User: The target is a late embryogenesis abundant protein LEA-2 subgroup domain-containing protein from an Acidobacteriota bacterium.

Target sequence: MHSSRQTRWWRRLGPVGLFVLGVTSLGSGCSPSIDIKEALEVTDITTGWYDVGLLEDGKAKLVPRISFRLHNVLEDNVSLVQLLGSFRLVLPDGTDDPEELGSATIRAIDLAGLEPGSTTIEFQMQSGLGYTGANQSRQEMMEHRLFQDAKLLLFAKHRSETWVKLGEYIIDRTLMLRGNLEN

Starting minibinder: RRLAPETEEDREAYENLSPRQKRKVNRLVRRLEELAEDDDDDEPFTFGFFEEEDDEDGGRRRFFVQFTVVDD

Expert: All structures and binding outcomes here are computed, and none has experimental support.

User: The first step is D39→E in the binder, where the aspartate forms a salt bridge with target R145. What happens?

Expert: Predicted binding is essentially unchanged, so the starting design remains the parent, the one each step builds on. E39 still touches R145 but loses the salt bridge, which suggests that this pairing is dispensable.

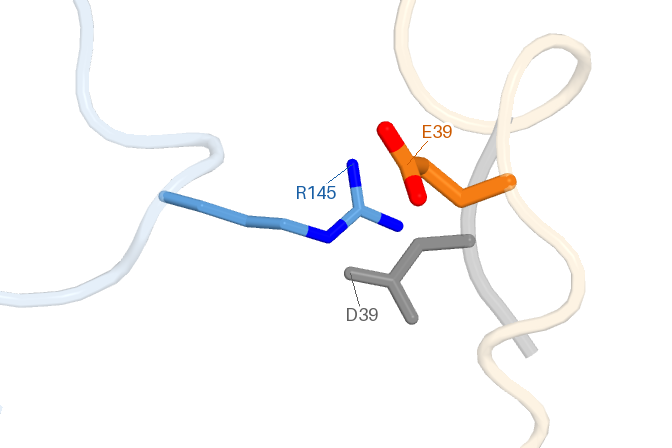
D39→E beside target R145, with the old side chain gray, the new one orange and target residues blue. Only one of the repeated predictions is pictured each time, with dashes for its possible hydrogen bonds; only those that persist from model to model count as bonds in the text.

User: What about A36→P, D39→E and F49→L together? They replace contacts with target L146, R145 and Y131, respectively.

Expert: The prediction hardly moves, and the parent stays. P36 makes a backbone hydrogen bond to R145, E39 has no lasting contact, and L49 only grazes the target strand. Binder D38 picks up the salt bridge to R145, so neighbors in this acidic loop seem able to cover for each other.

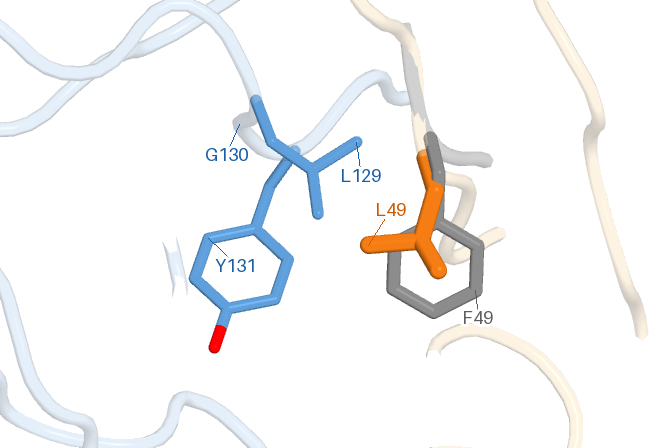
F49→L near target L129, G130 and Y131.

User: Binder L32 sits in the second helix, against target L146 and Q148. How does L32→R fare?

Expert: It comes out behind in the prediction, with no reliable bound arrangement. A long, charged side chain probably suits the nonpolar surface of L146 poorly.

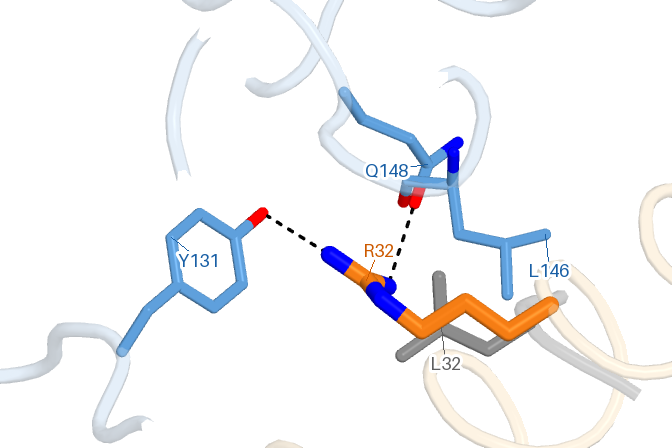
L32→R near target Y131, L146 and Q148.

User: Consider R1→E, R31→N, F45→T and F63→Y. R1 has no stable contact, while R31 pairs with target D97 and touches L91 and Q148. F45 meets Q136, H144 and L146, and F63 meets L129.

Expert: This set is expected to reduce affinity, and the binder's placement becomes uncertain. Asparagine cannot reproduce the salt bridge to D97, a plausible cause, though four simultaneous substitutions leave the blame open.

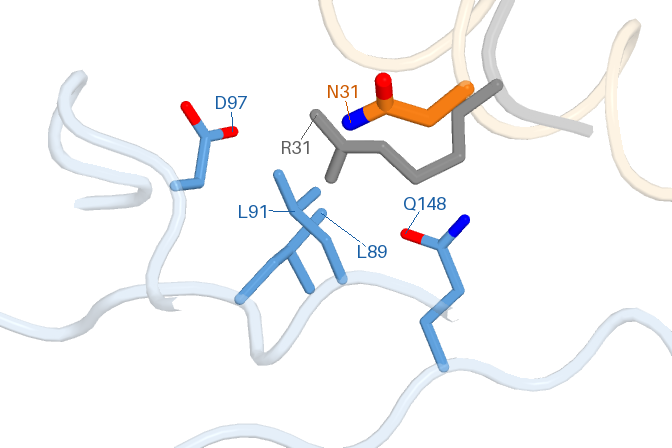
R31→N near target L89, L91, D97 and Q148.

User: Suppose F45→T comes with L35→A and E51→G instead. Binder L35 rests on target P92, and E51 on G128 and L129.

Expert: Predicted binding stays about level, and the parent is kept. T45 still reaches H144, while A35 and G51 only brush the target. Binder F47 now also contacts H144, perhaps compensating. None of the three original side chains looks essential.

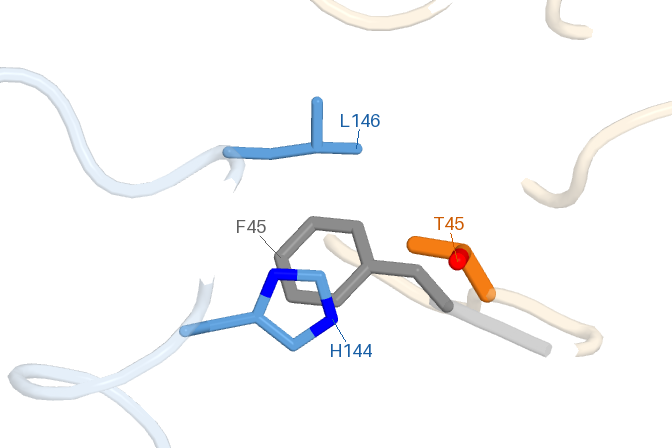
F45→T near target H144 and L146, with the old binder laid onto the new pose.

User: Next are K24→L, R27→K, F50→D and R61→F. K24 hydrogen-bonds to the backbone of target L101, R27 pairs with D97, and R61 touches L55. F50 lies among target V52, K61, L62, V63 and G130 to T132.

Expert: The result is a predicted loss, without a trustworthy docked structure. F50→D is my main suspect, since it puts a small, charged group where a ring fills a largely nonpolar site, but it is not tested alone.

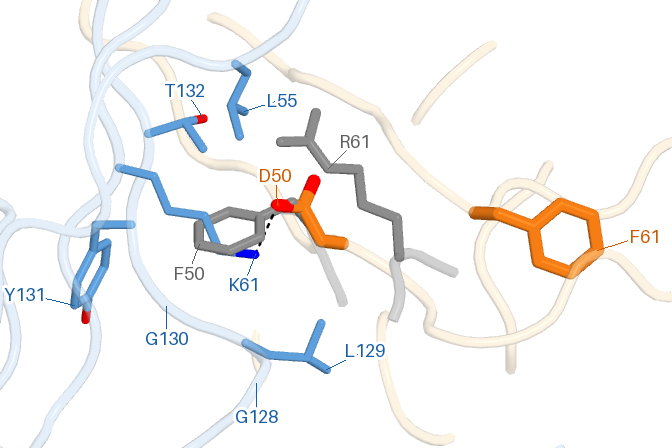
F50→D and R61→F near target L55, K61 and G128 to T132.

User: And T46→Q, G48→W and F64→W? Binder T46 touches target A134, G48 pairs backbone to backbone with T132, and F64 lies against L55 and K61.

Expert: Predicted binding is reduced, and the model finds no convincing fit. Glycine may let the two strands approach closely, leaving little room for tryptophan, although the other substitutions could contribute.

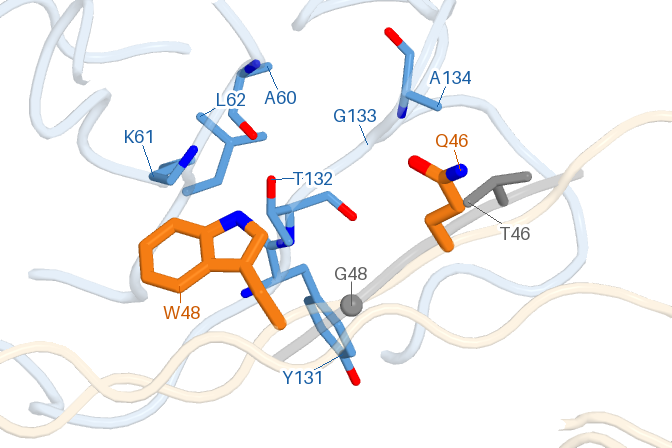
G48→W and T46→Q near target A60 to L62 and Y131 to A134, with the variant laid onto the earlier design's pose.

User: How about D39→Y, G48→H and E52→Y? D39 pairs with target R145, while G48 and E52 make backbone hydrogen bonds to T132 and G128.

Expert: This variant also falls behind in the prediction, with no dependable contacts to read. Both sets that put a ring at position 48 lose ground, which fits a need for glycine without proving it.

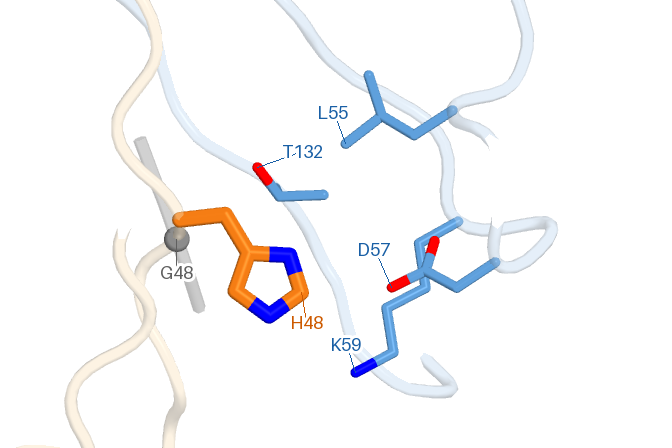
G48→H near target L55, D57, K59 and T132.

User: What follows from K24→V, R31→E and E52→T? K24 and E52 bond to the target backbone at L101 and G128, and R31 pairs with D97.

Expert: Affinity is expected to drop, and the complex is not confidently modelled. R31→E would set a negative charge beside target D97, turning attraction into repulsion. That is a likely explanation, though the substitution is not isolated.

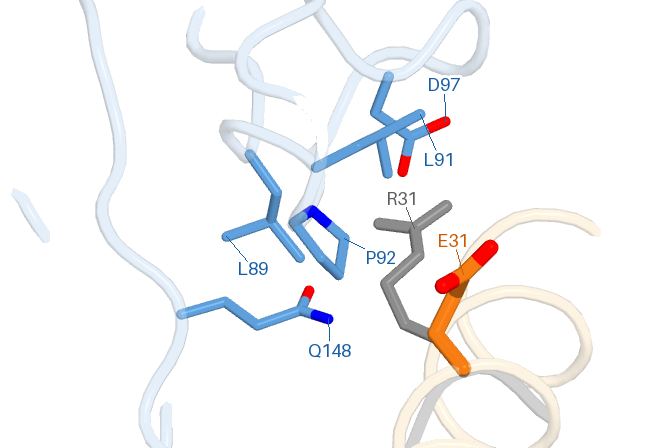
R31→E near target L89, L91, P92, D97 and Q148.

User: Binder F64, in the third strand, leans on target L55 and K61. What does F64→S do by itself?

Expert: It comes out ahead in the prediction and becomes the parent. S64 only skims K61 and T132, and binder Q66 gains a contact with G133, while A36 and T46 lose theirs. The contacts do not readily explain the gain, but removing the ring may let the strand settle more comfortably.

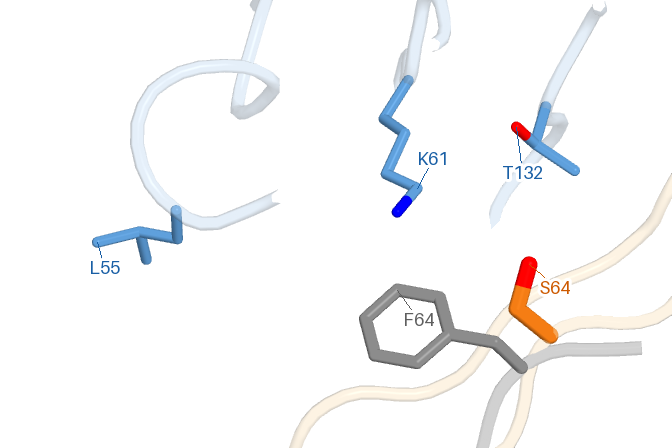
F64→S near target L55, K61 and T132.

User: Now take L32→M, F45→E, E52→D and Q66→L. In this parent, L32 lightly touches target L146 and Q148, and F45 meets Q136 and H144. E52 bonds to the G128 backbone, and Q66 lies along T132 to A134.

Expert: Together they give a large predicted gain, and all four carry forward. M32 nestles against L146, while E45 hydrogen-bonds to H144 and forms a salt bridge with R145. D52 keeps the backbone bond, L66 adds K59 to its contacts, and binder F47 reaches L146. Closer nonpolar packing and charge pairing could both help, but no single substitution can take the credit.

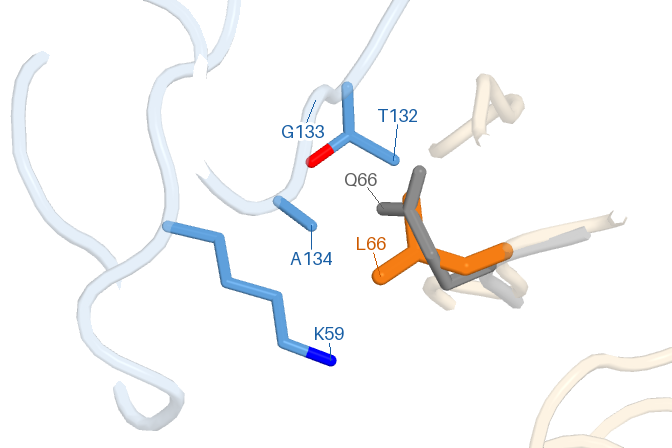
Q66→L near target K59, T132, G133 and A134.

User: What of D40→P, D41→A and V65→I? D40 has no steady partner, while D41 and V65 just graze target R145 and T132.

Expert: Predicted binding is about the same, so these are not adopted. The new residues make only glancing contact, and binder D39 gains a backbone hydrogen bond to R145. These positions appear peripheral.

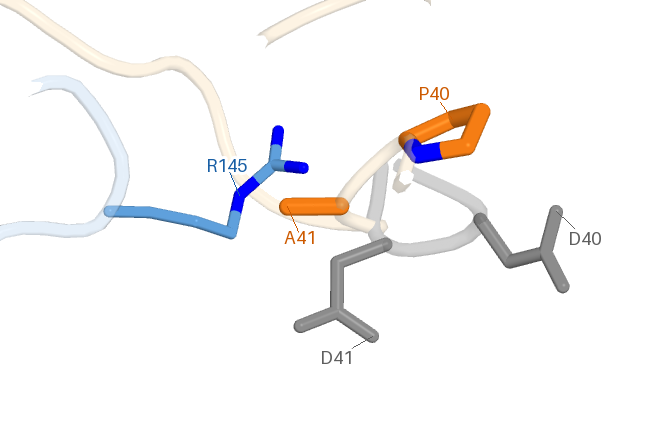
D41→A and D40→P near target R145.

User: Binder L66 covers target K59 and T132 to A134. How does L66→Y compare?

Expert: Predicted binding is sharply reduced, and leucine stays. Y66 adds a hydrogen bond to T132 but loses G133. Elsewhere the contacts reshuffle, with binder L28 leaving L129, F47 leaving L146 and E53 leaving G128. The bulkier ring probably shifts the binder, costing more than a hydrogen bond repays.

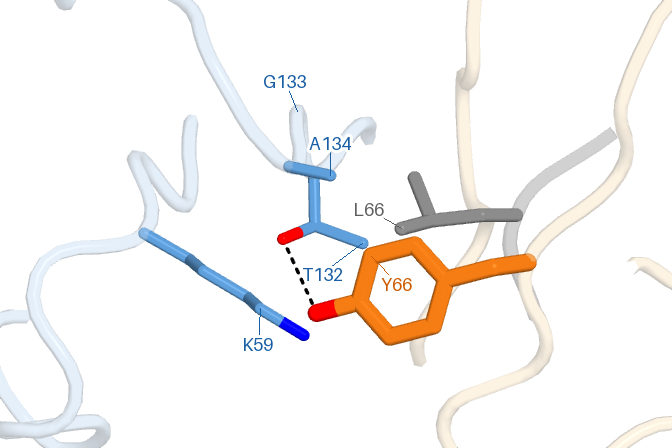
L66→Y near target K59, T132, G133 and A134.

User: Then there are E43→M, E53→A and V65→T. Binder E53 contacts target G128, while E43 and V65 sit at the fringes of R145 and T132.

Expert: The set lands far behind the parent in the prediction. None of the new side chains makes much contact, binder E45 loses its salt bridge with R145, and F47 leaves H144. The cost may come from a rearranged loop, but its source among the three is unclear.

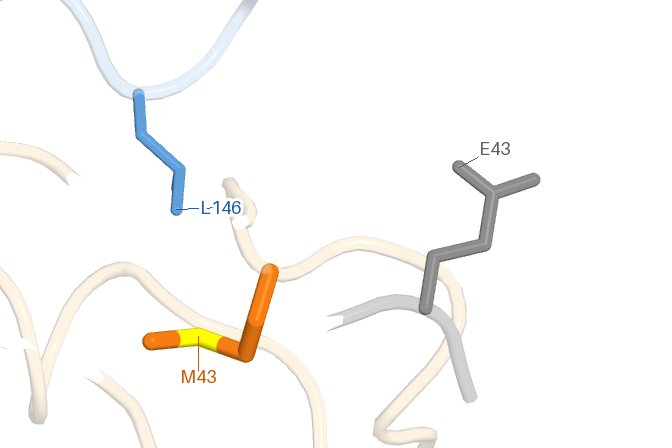
E43→M near target L146, with the old binder laid onto the new pose.

User: What about L28→G, F50→E, D52→E and F63→L? L28 touches target L101 and L129, and F63 also meets L129. F50 fills the site around V52 and V63, and D52 bonds to G128.

Expert: A large predicted loss follows, with no credible bound structure. D52→E merely restores the starting residue, so stronger suspects are the charge at position 50 and the glycine at 28, which removes packing and may loosen the helix.

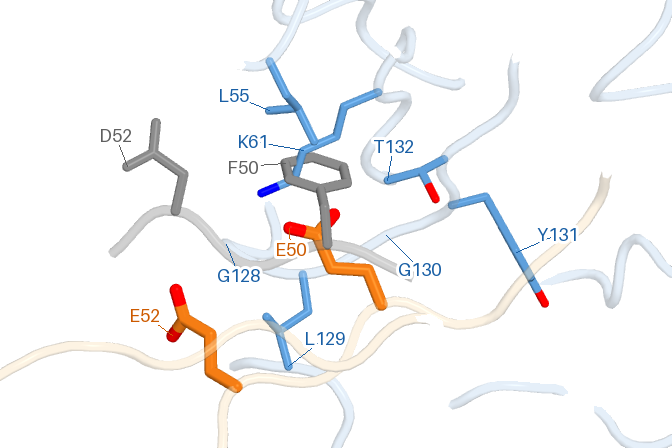
F50→E and D52→E near target L55, K61 and G128 to T132.

User: And E6→D, L28→F and D40→P? Of these binder residues, only L28 has steady contacts, with target L101 and L129.

Expert: This combination is expected to enhance affinity and becomes the parent. F28 keeps L101 and trades L129 for L89 and E99, while D6 and P40 make no lasting contact. The ring plausibly fills this patch better, though the other two could act indirectly. Binder A36 also gains a backbone hydrogen bond to R145.

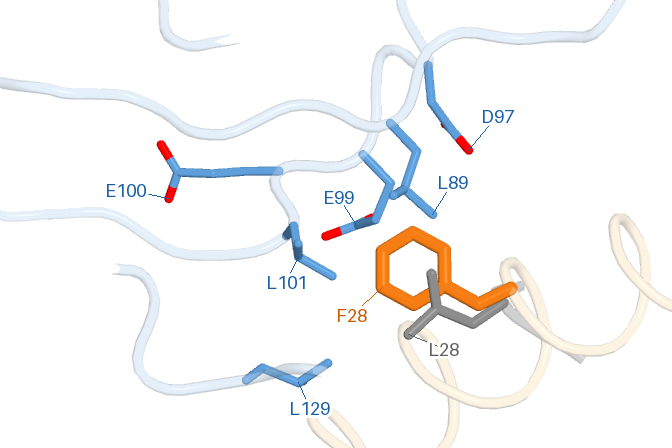
L28→F near target L89, D97, E99, E100, L101 and L129.

User: Which design is best overall, and what does this target want?

Expert: The best is that last parent, far ahead of the start in the prediction and with a confidently modelled interface. It carries E6→D, L28→F, L32→M, D40→P, F45→E, E52→D, F64→S and Q66→L.

Final sequence: RRLAPDTEEDREAYENLSPRQKRKVNRFVRRMEELAEDDPDDEPETFGFFEDEDDEDGGRRRFSVLFTVVDD

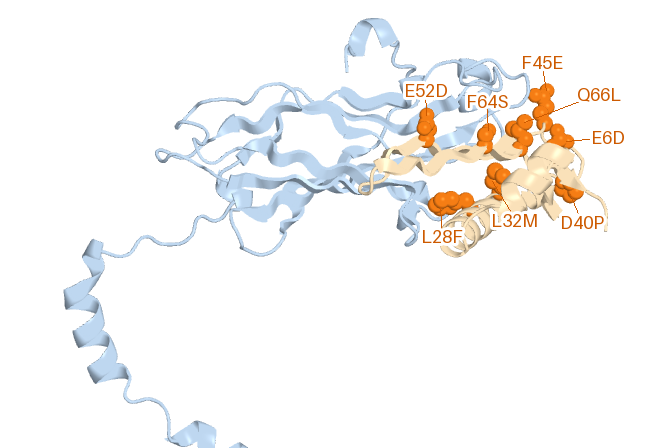
The final complex, with the target pale blue, the binder pale orange and side chains that differ from the start as orange spheres.

The predictions favor a binder strand paired with target G128 to T132 through the backbones of G48, F50 and D52. Binder F50 fills the site by target V52 and V63, and F47 lies among Y131, M141, L146 and F147. On the neighboring strand, serine is preferred to phenylalanine at 64, and leucine to tyrosine at 66.

On the helix, the favored pattern is nonpolar F28 and M32 against target L89, L101 and L146, with positive R27 and R31 facing D97. The acidic binder loop near target R145 tolerates several changes and, in the final model, holds on largely through backbone hydrogen bonds.

The clearest things to avoid are arginine at 32 and tyrosine at 66, each a predicted loss on its own. Rings at 48, acids at 50, glycine at 28 and loss of the positive charge at 31 also look unfavorable, though that evidence comes only from combined substitutions.